User: The target is a bacterial recombinase: MMPYEEFEKRSEEIRAENKVLLEGFEKWLLATGLKEKTIKKHVQNVDFYINDYLLYDDCTHAKDGVPLLNGFFNWFFPRKAMWSSKASTKETVASLKKFYKCLAEAGIVGAADYQFLLSEIKHEMPEWLENYSDECRW

The starting nanobody is: QVQLQESGGGLVQPGGSLRLSCAASGSSISYATVGWYRQAPGKQREPVAISWSSGFTDYAEPVKGRFTISRDNAQNKVYLQMNSLKPEDTAVYYCWLRRSRPKFVSWGQGTQVTVSS

Here is the predicted structure of the unmutated complex.
């Protein structure tokens, strides 16, 4: 079990690393021709995932976040994001796909990591969206 | 506190087989995503096989058709059957577990697999 002071120090180190990754991601998005408002939205969505979620009660690097989308979309996002909805889920999924593609092109994650990200989304996203289907609840 | 203990690694000739086992304690694997990662010297740790909490399984391309992940929820164990082993499969193999609720990630200490002619 990690002492609180060690947890805080490691979290601060990872936040600094994440800042660099987000700056690189922003530049990568600019090269794709997206508008500034769209780029800011993608960066904000990824920032929430890698900082608020991956550092919630643990110290997980962004590159290790690929197998963790299910916990985010089934548990964390519905409970911790007041703006969560079907629409914002779809938007955040799109942002994470772009982010991990960026990391894969940079060699920070492997081809298998990106493959597994796409597979997780394909097979589990219908369940994630059902979190917001009030019409199916009594 | 979750602990993961790998076993079954060792030295094997090309074309041979090994079965890795991972015993979990401190948490049930029934509602977890479990899997195997590996790290070769000088390379980044990479996923090999994952059994998602949804029941779906994935394999990295270099091991498809040769490796099979399985679970025994009653014994709280995860397995990796590795057939037709190649020198490229030489690595430390890590058992890995993630639960959705609460958010929670555990790694084993790793078991060495060496495939040499």
């Amino acid at each position: 079990m990690m002492p609180y002071e060690e947890f805080e120090k490691r979290s601060e180190e990872i936040r600094a690393e994440n800042k660099v990754l987000l700056e690189g991601f922003e530049k990568w998005l600019l090269a794709t021709g997206l508008k500034e408002k769209t780029i800011k939205k993608h960066v904000q969505n990824v920032d929430f995932y890698i900082n608020d979620y991956l550092l919630y009660d643990d110290c997980t690097h962004a590159k290790d976040g690929v197998p963790l989308l299910n916990g985010f979309f089934n548990w964390f996002f519905p409970r911790k994001a007041m703006w969560s909805s079907k629409a914002s889920t779809k938007e955040t999924v799109a942002s994470l796909k772009k982010f991990y593609k960026c990391l894969a092109e940079a060699g920070i994650v492997g081809a298998a990591d990106y493959q597994f990200l796409l597979s997780e989304i394909k097979h589990e996203m219908p369940e994630w969206l059902e979190n917001y289907s009030d019409e199916c609840r009594w | 506190q979750v602990q993961l203990q790998e076993s079954g690694g060792g030295l094997v000739q090309p074309g041979g087989s090994l079965r890795l086992s991972c015993a979990a304690s401190g948490s049930s694997i029934s509602y977890a995503t479990v899997g195997w990662y590996r790290q070769a010297p000088g390379k980044q740790r990479e996923p090999v096989a994952i059994s998602w909490s949804s029941g779906f399984t994935d394999y990295a391309e270099p091991v498809k058709g040769r490796f099979t992940i399985s679970r025994d929820n009653a014994q709280n164990k995860v397995y990796l059957q590795m057939n037709s082993l190649k020198p490229e499969d030489t690595a430390v193999y890590y058992c890995w577990l993630r639960r959705s609720r609460p958010k929670f990630v555990s790694w084993g200490q790793g078991t060495q697999v060496t495939v040499s002619s």

How does it sit on the target?

Model: It lies across a mostly helical surface. Numbering is sequential along each chain, not by an antibody scheme. The binder's framework P47 and CDR2 residues I50 and D58 gather around target F116, while its W52 and F56 reach target E120 and H123. In CDR3, W96, R101, K103 and V105 meet target P67, W75, Y53 and L68, respectively. All structures and outcomes here come from computer prediction, not from measurement.

User: What does V105→T do in the binder's CDR3?

Model: It is predicted to be harmful. Valine rests against target L68, and with threonine the nanobody has no reliable placement. The side chains are similar in size, so the likely problem is a hydroxyl facing a greasy leucine.

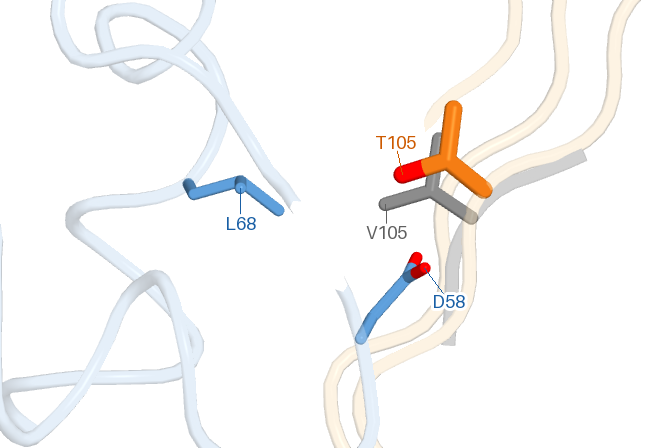
V105→T beside target D58 and L68, with the old side chain gray, the new one orange and target residues blue. Each close-up shows one of several predicted models, with close polar atoms joined by dashes; the text follows the consensus of the predictions, so the two can differ.

User: And a larger hydrophobic residue, V105→F?

Model: That is predicted to be very harmful. The binding position again becomes uncertain, perhaps because the ring needs more room than there is beside target L68.

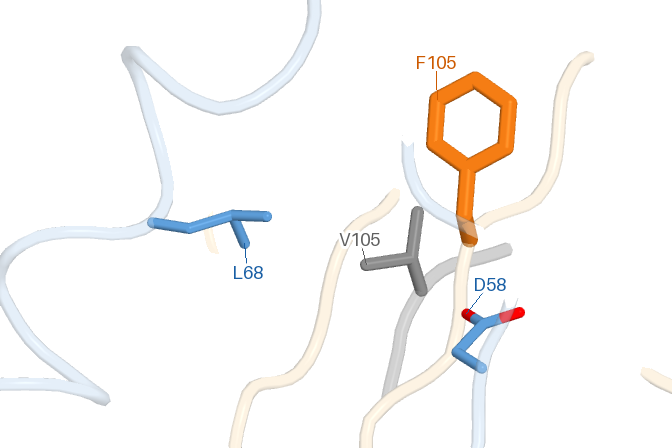
V105→F with target D58 and L68.

User: What about V105→H?

Model: This design is also predicted to be very harmful, with no dependable pose. Histidine is both bulkier and more polar than valine, and either could spoil the fit against target L68.

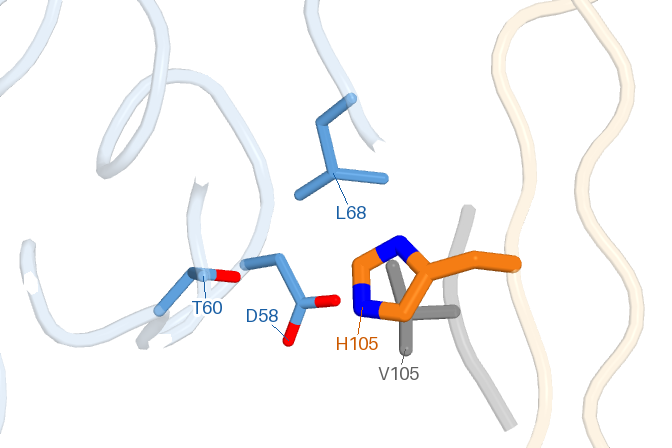
V105→H with target D58, T60 and L68.

User: How does F56→N fare in CDR2?

Model: The prediction is that it is harmful. Phenylalanine lies against target H123, offering a flat, nonpolar face that asparagine lacks. Without it, the model cannot settle on a placement.

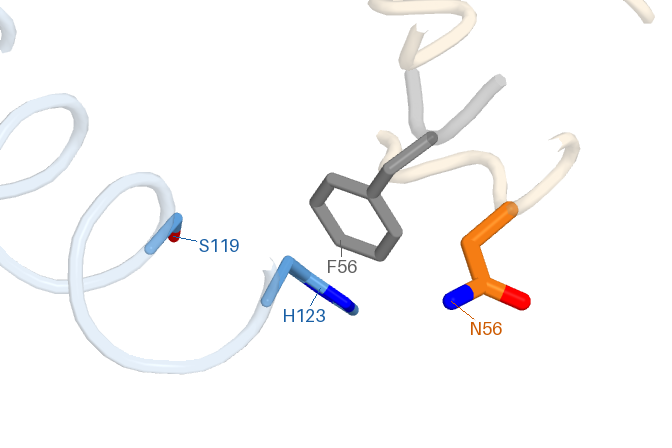
F56→N near target S119 and H123.

User: What happens with the binder's D58→S?

Model: It is predicted to be strongly harmful. Aspartate touches target F116 and hydrogen bonds to S119, whereas the serine design has no trustworthy pose. Serine can hydrogen bond too, but may be too short to do both jobs.

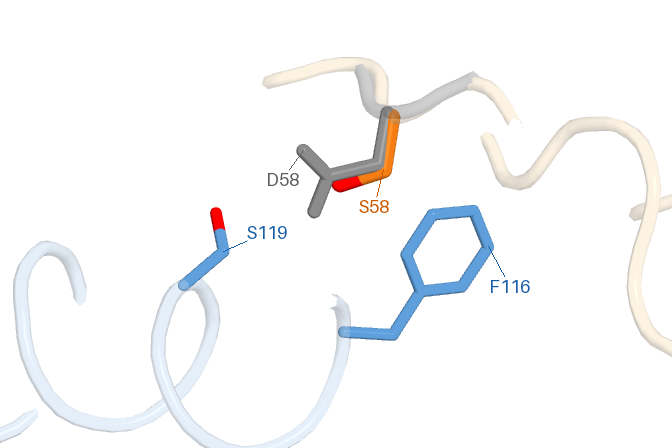
D58→S laid onto the earlier design's pose, with target F116 and S119.

User: And F56→S?

Model: This edit is predicted to be very harmful. The placement is again unreliable, and serine offers even less surface than asparagine to cover target H123.

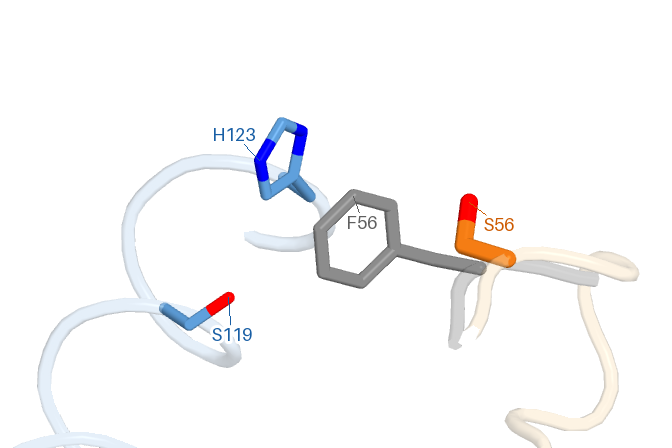
F56→S laid onto the earlier design's pose, with target S119 and H123.

User: What does K103→P do in CDR3?

Model: It is predicted to be helpful. Lysine lies along target Y53 and L54. Proline keeps Y53 and takes up G71 and W75, while binder S100 settles against target N70. Its compact ring plausibly suits these aromatic neighbors and stiffens the loop. This design becomes the running best.

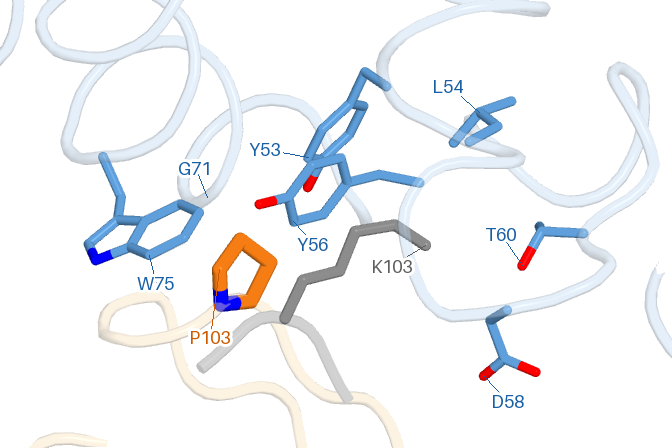
K103→P among target residues including Y53, L54, G71 and W75.

User: Building on that, what about P102→A?

Model: The edit is predicted to be harmful. Proline sits against target W75, but alanine only grazes G71. Binder S100 also loses target N70, and binder P103 loses target G71, suggesting that P102 shapes the loop as well as making contact.

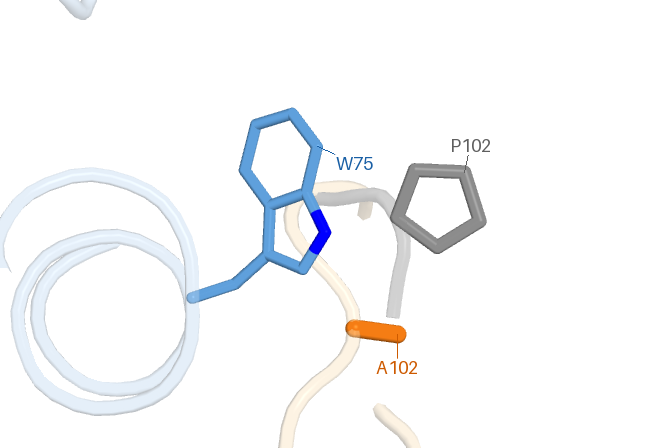
P102→A beside target W75.

User: And Y59→K in CDR2?

Model: That is predicted to be harmful too. Both residues hydrogen bond to target Q115 through their backbone, so the local contact does not explain it. Farther away, binder P103 loses touch with target Y53.

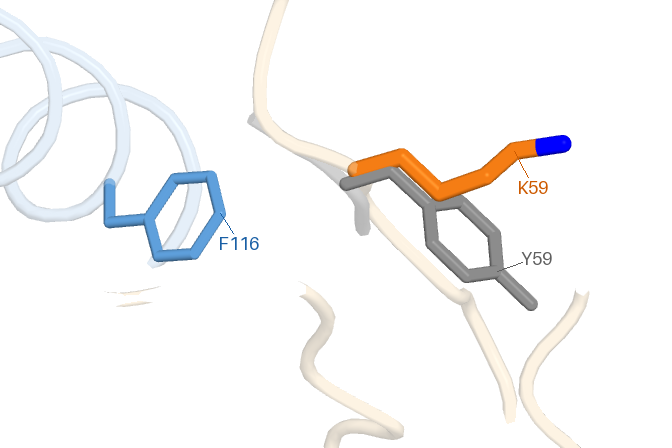
Y59→K with target F116.

User: How does P103→E compare?

Model: It is predicted to be severely harmful. Glutamate keeps target G71 but gives up Y53 and W75. Binder R101 and P102 also leave target W75, and binder R98 leaves target L68. A flexible, charged side chain seems a poor match for this aromatic patch.

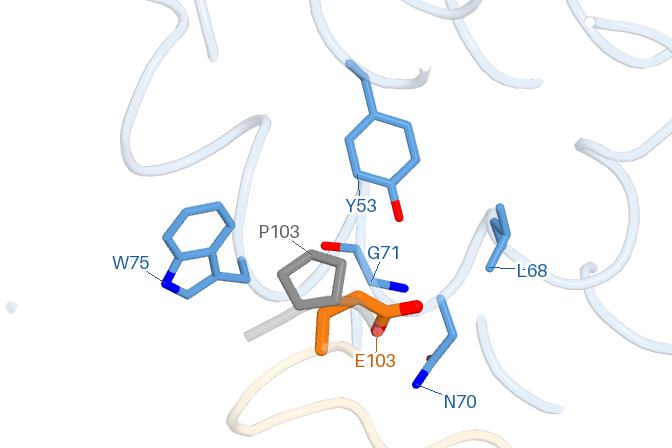
P103→E among target Y53, L68, N70, G71 and W75.

User: What does F56→S do now that P103 is present?

Model: It is still predicted to be very harmful. With the ring against target H123 gone, no reliable pose emerges, so the CDR3 edit does not compensate.

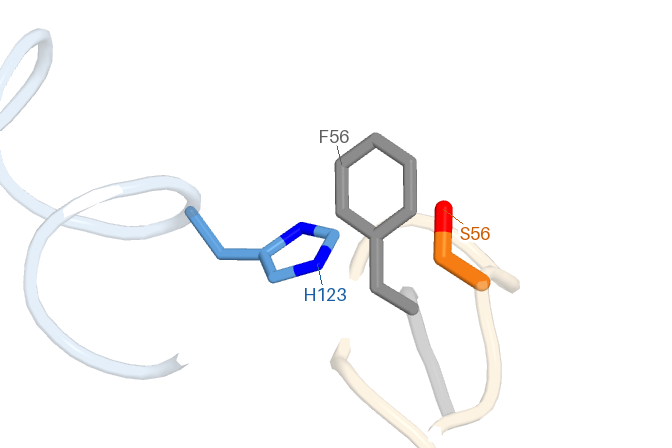
F56→S beside target H123.

User: What about the binder's D58→W?

Model: This is predicted to be very helpful. Tryptophan preserves the contact with target F116 and the hydrogen bond to S119, and spreads over Q115 and S119, probably burying more of the helix. Binder W52 gains a hydrogen bond to target E124. The gain comes even though binder Y59 loses its bond to target Q115 and binder R98 no longer leans on target P67 and L68. The running best now carries P103 and W58.

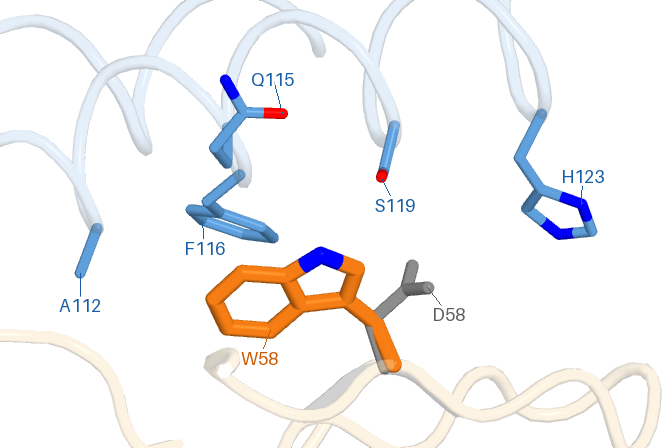
D58→W with target A112, Q115, F116, S119 and H123.

User: And R101→G in CDR3?

Model: It is predicted to be helpful. In the running best, arginine hydrogen bonds to target N74 and N131, whereas glycine merely brushes W75. Yet binder Y37, W58 and F104 gain contacts with target P67, A112 and Y53, respectively. Some others fade, including binder P103's with target G71. Glycine may let the loop relax so that the aromatic residues seat better. G101 joins the running best.

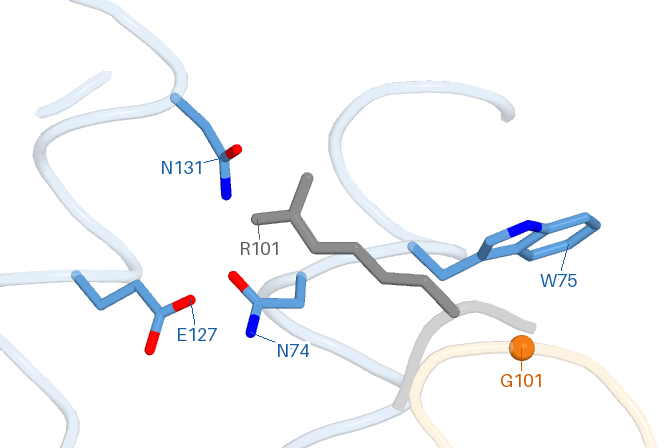
R101→G with target N74, W75, E127 and N131.

User: What happens on restoring aspartate with W58→D?

Model: The reversal is predicted to be harmful. Tryptophan covers target A112, Q115, F116 and S119, while aspartate keeps only F116 and a hydrogen bond to S119. Contacts shuffle elsewhere, with binder S53 replacing W52 as the partner of target E124. Broad coverage of the helix appears to matter more than a polar bond alone.

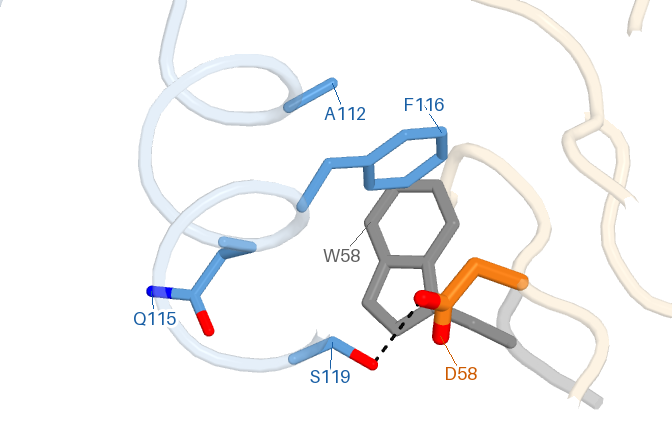
W58→D with target A112, Q115, F116 and S119.

User: What does W52→V do?

Model: It is predicted to be highly harmful. Tryptophan presses on target F116 and hydrogen bonds to E124, but valine makes no lasting contact, presumably lacking both the reach and the ring NH. Binder Y37 and P47 also lose target P67 and F116, respectively.

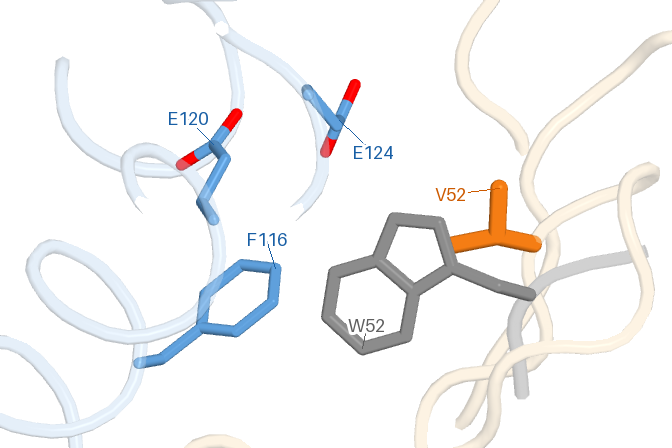
W52→V with target F116, E120 and E124.

User: And V105→P?

Model: The design is predicted to be very harmful. Proline touches target L68 just as valine does, but the neighboring binder F104 loses target G71 and W75. Proline's constrained backbone may pull that ring out of place.

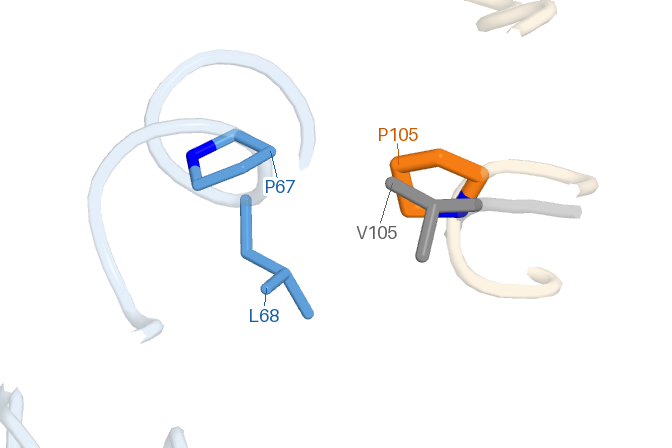
V105→P near target P67 and L68.

User: How about W96→Y?

Model: It is predicted to be harmless, with essentially no change. Tyrosine still rests on target P67 and adds a hydrogen bond to its backbone, while binder S54 gains one to target H123. These bring no clear benefit, and either ring seems adequate. The running best keeps W96.

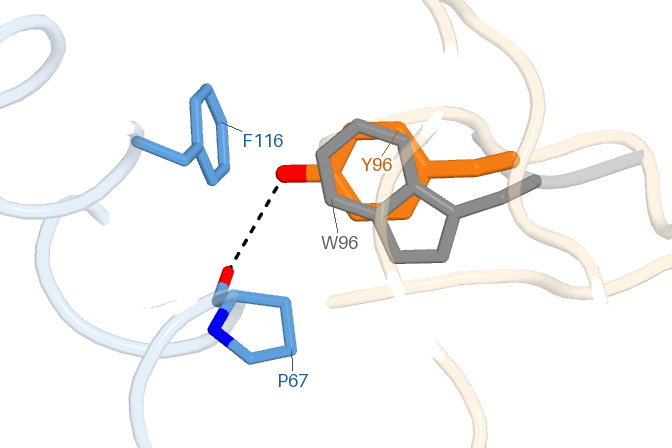
W96→Y with target P67 and F116.

User: And F104→Y?

Model: This one is predicted to be harmful. Both rings contact target Y53, L68, G71 and W75, and binder S100 even gains a contact with target N74, so the contacts leave the result unexplained. The added hydroxyl may be costly to bury in a largely nonpolar pocket.

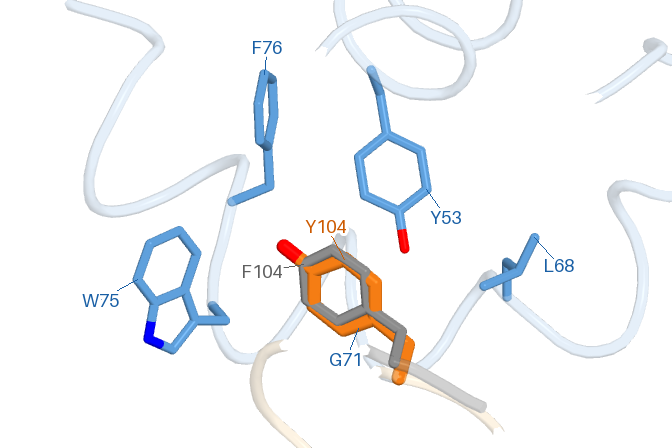
F104→Y among target Y53, L68, G71, W75 and F76.

User: Which design is best overall, and what does this target want?

Model: The best carries K103→P, D58→W and R101→G. It is predicted to be far better than the start, and its interface is modelled with confidence.

Its sequence is: QVQLQESGGGLVQPGGSLRLSCAASGSSISYATVGWYRQAPGKQREPVAISWSSGFTWYAEPVKGRFTISRDNAQNKVYLQMNSLKPEDTAVYYCWLRRSGPPFVSWGQGTQVTVSS

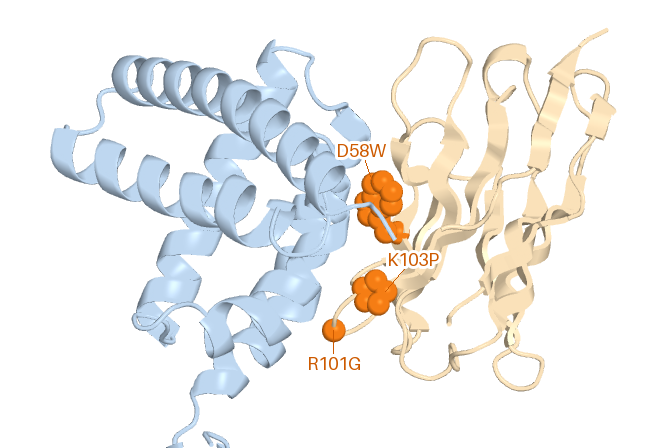
The final complex, with the target pale blue, the binder pale orange and side chains that differ from the start as orange spheres.

The predictions favor covering two patches with mostly nonpolar side chains. Around target F116, the binder's P47, I50, W52 and W58 supply the packing. Tryptophan is preferred at 58 to span the helix and at 52 to reach target E124, and F56 provides a ring against target H123. Binder R98 forms salt bridges with target E120 and E124, though no edit tests it.

On the patch formed by target Y53, P67, L68, G71 and W75, the predictions favor phenylalanine at binder position 104, valine at 105, and tryptophan or tyrosine at 96. They also favor G101, P102 and P103, the glycine and the latter proline probably acting through loop shape, since neither holds a steady contact in the final model.

They disfavor small or polar replacements for the CDR2 aromatics, charge at 103, a hydroxyl on 104, and polar, bulky or backbone-constraining residues at 105. Extra hydrogen bonds alone are no sign of stronger predicted binding.